Editing a minibinder against bacterial small ribosomal subunit protein uS8

Target sequence: MDTIANMLTIIRNGCMAKKSEVIVQYSKINEKIIDIFKKEGFILGYEKEMKDNHPVIKVKLGYDDKKRPIINSLIRVSKPGRRVYVKHAAIQPVKRGLGVAILSTSKGVMTDKEAIKNNIGGELLCKIW

Starting binder sequence: SEEEREAEAELEELLGKARVFLREVEPVRGEMSPRNLREIEKYLRRFRRAAKSLTEEAFAEMKRLLIFMFMVLEDDEEERERRRRRQ

Here is the predicted structure of the unmutated complex.
């Protein structure tokens, strides 16, 4: 089960359907990724909730004035069957720096910019732009 | 404080990205549609308003507005490319 891929699919489908919010499965890694999405401006916010005695994350989706989603692309990179690792020196900008790559590193889940600043590589989880 | 210094550095970075955006617009401004220019001006005004705050929410708003402005510029470039191919 790839809970990251499931979350990204739910968000992508919600944006295409112009939903105001979506519910994704809670996991520690999903919450860390969602927090980055919020701080980078891709979502309007999120809340941890309980649904049928299971923790979930409610994600508030954003759109421009013409109802185009803020999120243009969500790419799952590293997958359980084919992990992808990158060294900090090999990290490439996402969408000319307007997007972010999210890495799992020994110092935590962080953006490509933070990983470069800390001179640390890791598993390339996903990209958003 | 260190937090204040970090917030000021973040603001400077975002302002820099806005300057890069404006430099990309300048050479094509005369060819851009008036509708797309008005959209960019609207987003830029909101960007400047958000830039008056050093809060995480203001920074997220500035990042969203940069995304929107570049989306409009890309749309305009595609529109101009389509016109060239018909001529």
């Amino acid at each position: 089960m790839d809970t990251i891929a499931n979350m990204l699919t739910i968000i992508r489908n919600g944006c295409m359907a112009k939903k105001s919010e979506v519910i994704v499965q809670y996991s520690k890694i999903n919450e860390k990724i969602i927090d980055i999405f919020k701080k980078e401006g891709f979502i309007l916010g999120y809340e941890k909730e309980m649904k049928d005695n299971h923790p979930v994350i409610k994600v508030k989706l954003g759109y421009d004035d013409k109802k185009r989603p803020i999120i243009n692309s969500l790419i799952r990179v590293s997958k359980p069957g084919r992990r992808v690792y990158v060294k900090h020196a090999a990290i490439q900008p996402v969408k000319r720096g307007l997007g972010v790559a999210i890495l799992s590193t020994s110092k935590g889940v962080m953006t490509d910019k933070e990983a470069i600043k800390n001179n640390i590589g890791g598993e390339l989880l996903c990209k958003i732009w | 404080s260190e937090e204040e210094r970090e917030a000021e550095a973040e603001l400077e970075e975002l302002l820099g990205k806005a300057r890069v955006f404006l430099r990309e617009v300048e050479p094509v401004r005369g060819e851009m549609s008036p509708r797309n220019l008005r959209e960019i001006e609207k987003y830029l005004r909101r960007f400047r308003r958000a830039a008056k705050s050093l809060t995480e929410e203001a920074f997220a708003e500035m990042k969203r507005l940069l995304i929107f402005m570049f989306m409009v510029l890309e749309d305009d470039e595609e529109e101009r490319e389509r016109r060239r191919r018909r001529q």

All structures and outcomes here are computed predictions, and none has been measured in an experiment.

1. The first edit is arginine 64 to alanine, in the binder's third helix, where the arginine lies against target Gly41, Leu44 and Ile70. Computed binding goes down sharply, so the starting design remains the incumbent. Alanine only grazes target Gly41 and Ile70, although binder Ile67 picks up contact with Ile70. The position probably needs a side chain long enough to cover this patch.

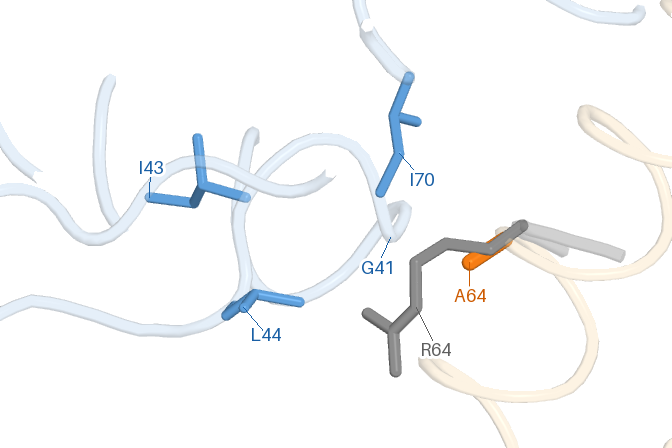
Arginine 64 to alanine near target Gly41, Leu44 and Ile70, with the old side chain gray, the new one orange and target residues blue. Only one of the repeated predictions is pictured each time, with dashes for its possible hydrogen bonds; only those that persist from model to model count as bonds in the text.

2. Glutamate 56 to glutamine changes a third-helix residue that rests against target Lys39 and forms a salt bridge with it. The calculation strongly disfavors this design. Glutamine finds no lasting partner, and contacts elsewhere with target Lys113 and Leu44 loosen. Since the two side chains are similar in size, the missing negative charge is the likely cause.

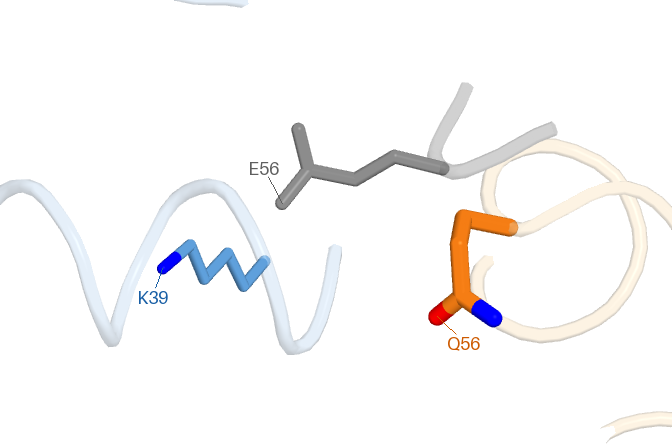
Glutamate 56 to glutamine, beside target Lys39.

3. This design combines lysine 17 to arginine in the first helix with isoleucine 67 to tyrosine in the third. The lysine hydrogen-bonds to the backbone of target Gly97, and the isoleucine touches target Phe42. The modelled interface deteriorates badly. Tyrosine lies against target Leu98 and Trp129 instead, while the arginine sits near the like charge of target Lys113, which loses its salt bridge to binder Glu13. Either repulsion or the altered packing could be responsible.

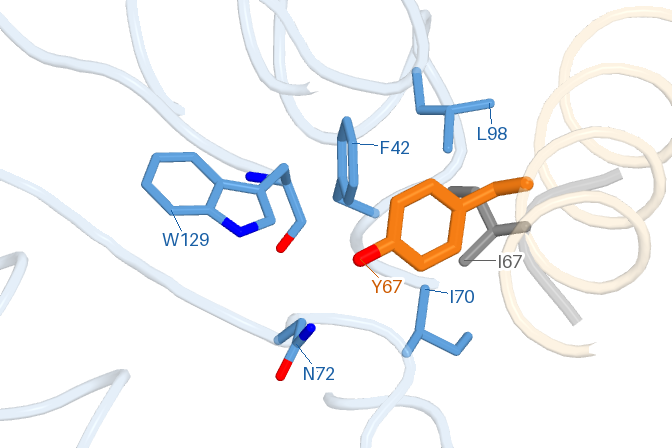
Isoleucine 67 to tyrosine, with target Phe42, Leu98 and Trp129.

4. Lysine 63 to glutamate reverses a charge in the third helix. The lysine forms a salt bridge with target Glu40 and a hydrogen bond to the backbone of target Lys39. The edit is computed to be highly unfavorable. The new complex cannot be placed reliably, so there are no contacts to read, but repulsion from target Glu40 is a plausible explanation.

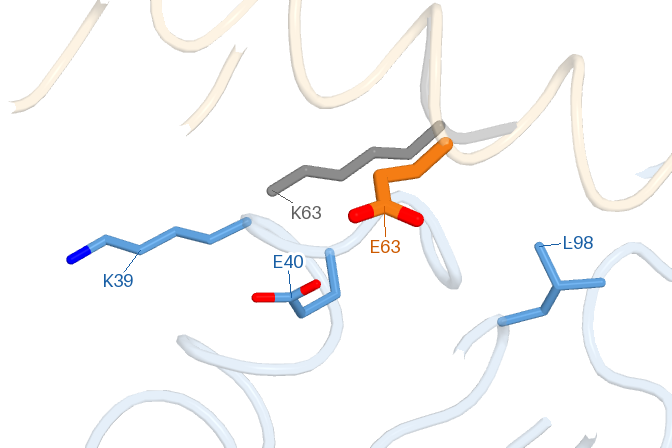
Lysine 63 to glutamate, near target Lys39, Glu40 and Leu98.

5. Glutamate 39 to arginine reverses a charge in the second helix, at a residue that only brushes target Lys66. Computed binding goes up, and this design becomes the incumbent. Arginine forms a salt bridge with target Asp65, replacing the one from binder Lys42, and lies along target Lys66 despite their like charges. Binder Tyr43 also gains hydrogen bonds to Asp65, and binder Arg64 bonds to the backbone of target Gly41. Fuller engagement of the Asp65 loop seems to outweigh the repulsion.

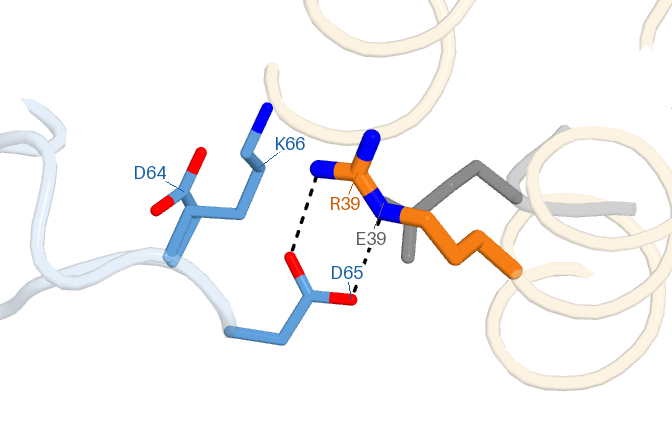
Glutamate 39 to arginine, facing target Asp64, Asp65 and Lys66.

6. Next come lysine 42 to methionine in the second helix and isoleucine 67 to arginine. The lysine now has no stable partner, while the isoleucine touches target Phe42 and Ile70. The calculation favors the pair, and both edits are carried forward. Methionine settles against target Asp65. Arginine contacts target Phe42 and Leu98 and hydrogen-bonds to the target backbone at Glu40, Gly41 and Leu98. A long stem tipped with hydrogen-bond donors may suit this mix of nonpolar side chains and carbonyls, though neither edit can be credited alone.

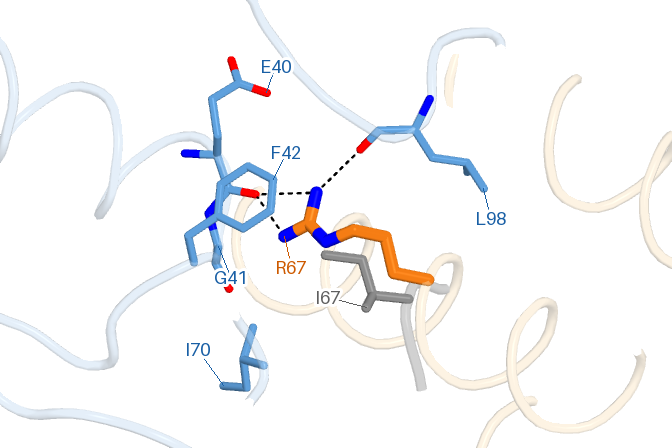
Isoleucine 67 to arginine, among target Glu40, Gly41, Phe42 and Leu98.

7. Phenylalanine 70 to isoleucine and aspartate 75 to tyrosine both fall in the third helix. The phenylalanine leans on target Leu98, and the aspartate forms a salt bridge with target Arg68. The modelled interface deteriorates, so the incumbent stays. Each new residue touches the same partner as before, but the salt bridge is gone, and binder Arg67 and Met71 lose their packing against Leu98 and Arg68 respectively. The lost charge pair, the smaller side chain at 70, or both may explain the result.

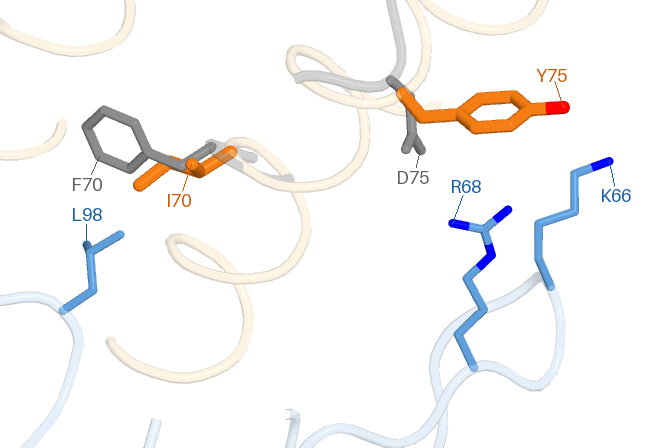
Aspartate 75 to tyrosine and phenylalanine 70 to isoleucine, with target Arg68 and Leu98.

8. Glutamate 81 to alanine alters a residue late in the third helix that has no persistent contact with the target. Computed binding is essentially unchanged, and the edit is not kept. Alanine finds no partner either, which suggests that this position contributes little to the interface.

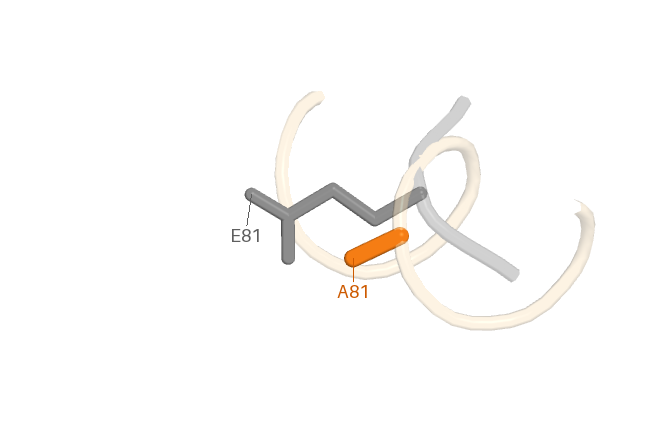
Glutamate 81 to alanine, with no target residue near enough to be drawn.

9. Lysine 63 to tyrosine replaces the residue that still lies against target Glu40 and pairs with its charge. This design is strongly disfavored by the calculation. Tyrosine touches Glu40 but cannot form the salt bridge. Binder Arg67 takes up that pairing, losing its hydrogen bond to target Gly41 and its packing against target Leu98. Together with design 4, this points to a need for positive charge at 63.

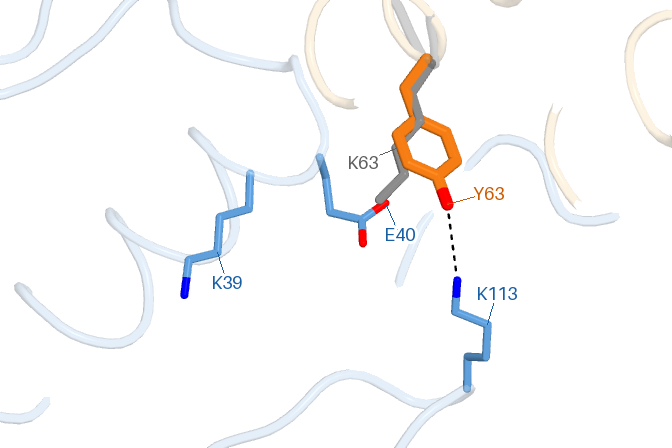
Lysine 63 to tyrosine, near target Lys39, Glu40 and Lys113.

10. Tyrosine 43 to arginine, in the second helix, comes with arginine 67 to threonine. The tyrosine hydrogen-bonds to the side chain and backbone of target Asp65, while the arginine spans target Glu40, Gly41, Phe42 and Leu98. Computed binding falls steeply. Binder Arg43 makes a salt bridge with Asp65, but threonine merely skims target Ile70, and the backbone bonds from position 67 vanish. Threonine is probably too short to reach them, although removing the tyrosine may also be costly.

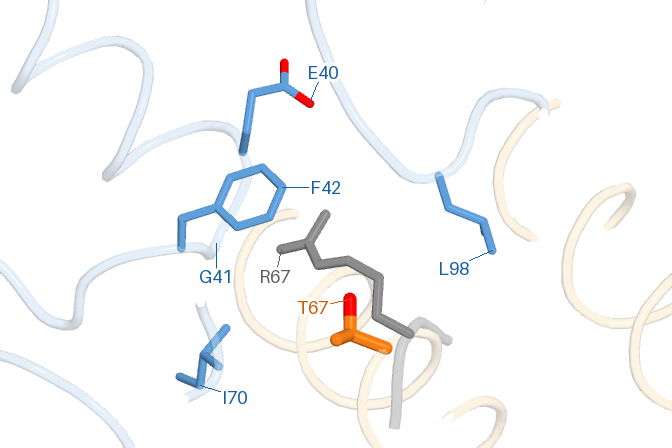
Arginine 67 to threonine, with target Glu40, Gly41, Phe42, Ile70 and Leu98.

11. Here the edits are arginine 39 to histidine and, in the third helix, alanine 60 to glutamine. The arginine pairs with target Asp65 and lies along Lys66, and the alanine touches target Lys39. The combination is computed to be unfavorable. Glutamine adds a hydrogen bond to the backbone of target Lys38 and contact with Gly41. Histidine keeps only the Lys66 contact, and binder Tyr43 shifts from target Asp65 to Asp64. Disturbing that loop may outweigh the gains, even though binder Arg46 now pairs with Asp65.

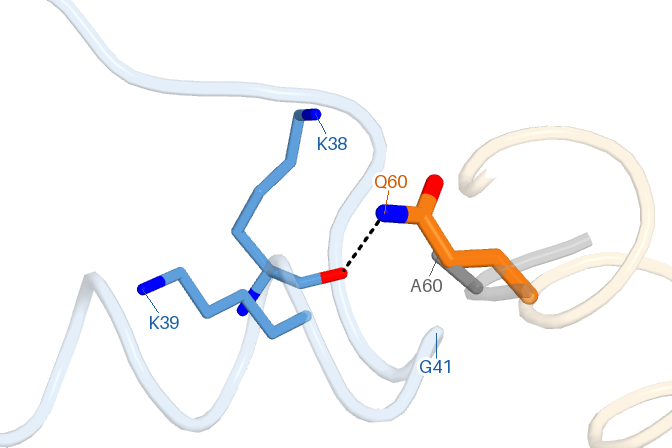
Alanine 60 to glutamine, beside target Lys38, Lys39 and Gly41.

12. Lysine 17 to arginine now appears alone, with the incumbent's lysine only just reaching target Gly97. The modelled interface fares about the same, and lysine is retained. Arginine hydrogen-bonds to the Gly97 backbone without any evident benefit. This casts suspicion on the tyrosine at 67 in design 3, although the surrounding sequence has changed since then.

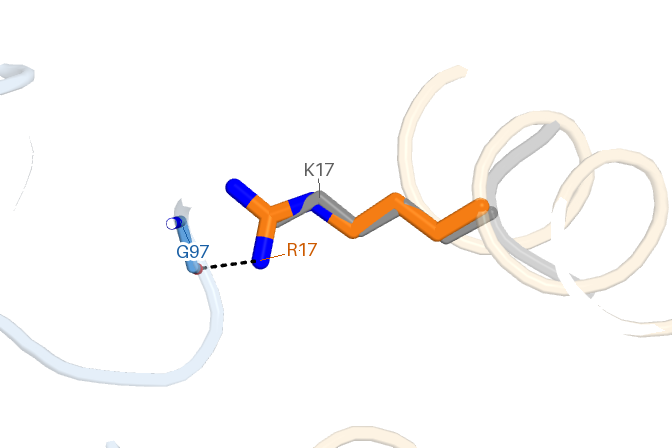
Lysine 17 to arginine, next to target Gly97.

13. Arginine 39 to glutamate is paired with phenylalanine 68 to asparagine. The arginine forms the salt bridge to target Asp65, and the third-helix phenylalanine covers target Asp64 and Ile70. Computed binding goes down. Glutamate pairs with target Lys66, but Asp65 loses its hydrogen bonds from binder Tyr43 and its contact with binder Met42. Asparagine has no lasting hold on the target. Undoing the edit from design 5 probably accounts for some of the decline, and losing the ring may add to it.

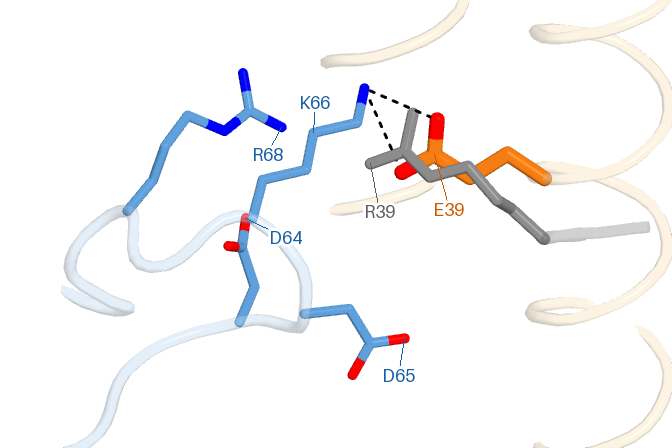
Arginine 39 to glutamate, facing target Asp64, Asp65, Lys66 and Arg68.

14. Glutamate 10 to alanine, in the first helix, accompanies lysine 63 to glutamate. The old residues form salt bridges with target Lys113 and Glu40 respectively. The modelled interface deteriorates severely. Alanine loses touch with the target, the new glutamate sits against the like charge of Glu40, and binder Glu56 lets go of target Lys39. Repulsion at 63 fits design 4, but the separate cost of the alanine is unknown.

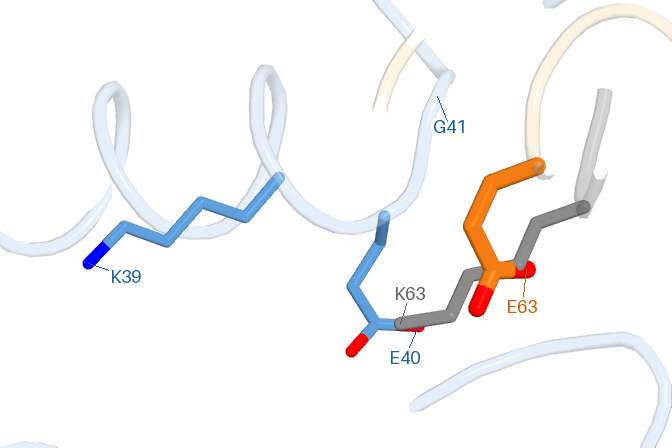
Lysine 63 to glutamate, with target Lys39, Glu40 and Gly41.

15. This design makes two third-helix edits, arginine 64 to methionine and methionine 71 to arginine. The old arginine touches target Gly41 and Ile70 and bonds to the Gly41 backbone, while the old methionine rests on target Arg68. The pair is computed to be favorable and gives a new incumbent. Binder Met64 still covers Gly41 and Ile70, suggesting that reach matters more than charge there. Binder Arg71 stays against Arg68 despite the like charge, forms a salt bridge with target Asp64, and hydrogen-bonds to the target backbone at Pro69 and Ile70. These bonds could explain the gain, but the edits are not tested separately.

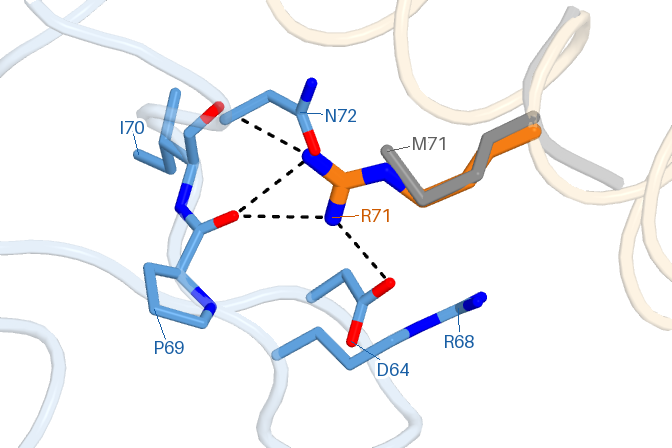
Methionine 71 to arginine, among target Asp64, Arg68, Pro69 and Ile70.

16. Phenylalanine 68 to tyrosine comes with aspartate 75 to isoleucine. The ring sits on target Asp64 and Ile70, and the aspartate pairs with target Arg68. The calculation disfavors this design, and neither edit is kept. Tyrosine preserves the ring contacts and adds a hydrogen bond to the backbone of target Tyr63. Isoleucine touches Arg68 without a salt bridge, and binder Tyr43 loses its bond to the backbone of target Asp65. As in design 7, removing the charge at 75 is a likely cost, though neither design isolates it.

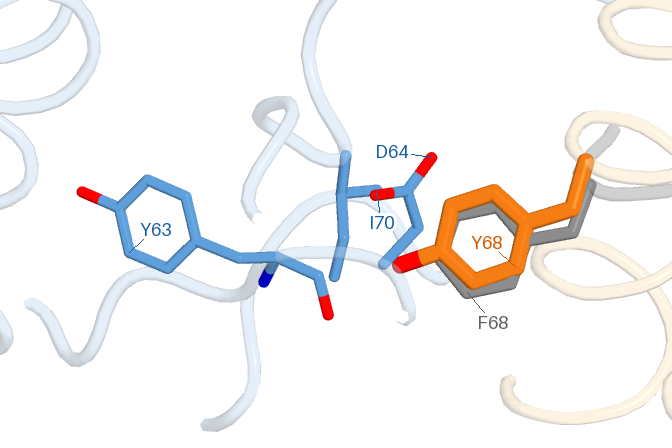
Phenylalanine 68 to tyrosine, near target Tyr63, Asp64 and Ile70.

The best design overall is design 15, whose computed binding is far above that of the start. It carries glutamate 39 to arginine, lysine 42 to methionine, arginine 64 to methionine, isoleucine 67 to arginine and methionine 71 to arginine.

Final binder sequence: SEEEREAEAELEELLGKARVFLREVEPVRGEMSPRNLRRIEMYLRRFRRAAKSLTEEAFAEMKMLLRFMFRVLEDDEEERERRRRRQ

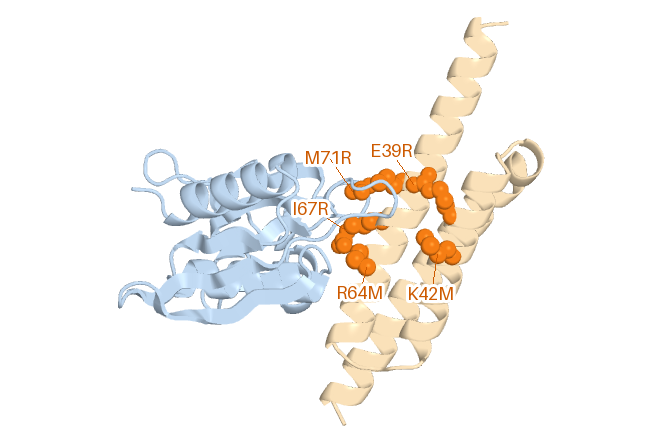
The final complex, with the target pale blue, the binder pale orange and side chains that differ from the start shown as orange spheres.

The predictions favor a binder whose third helix carries most of the interface and matches the target's local charges. The clearest cases are glutamate at 56 for target Lys39 and lysine at 63 for target Glu40, with less direct support for aspartate at 75 opposite target Arg68. They also favor a long side chain at 64 over target Gly41 and Ile70. Arginines at 67 and 71 appear well suited to bonding with the target backbone, and phenylalanines remain at 68 and 70 against target Ile70 and Leu98, though all that evidence comes from paired edits.

On the second helix, the favored arrangement gathers Arg39, Met42 and Tyr43 around target Asp65. The single edits at binder positions 17 and 81 make little predicted difference. The predictions argue against neutralizing or reversing the matched charges, shortening the side chains at 64 or 67, and gaining a new hydrogen bond at the expense of the established contacts around target Asp65.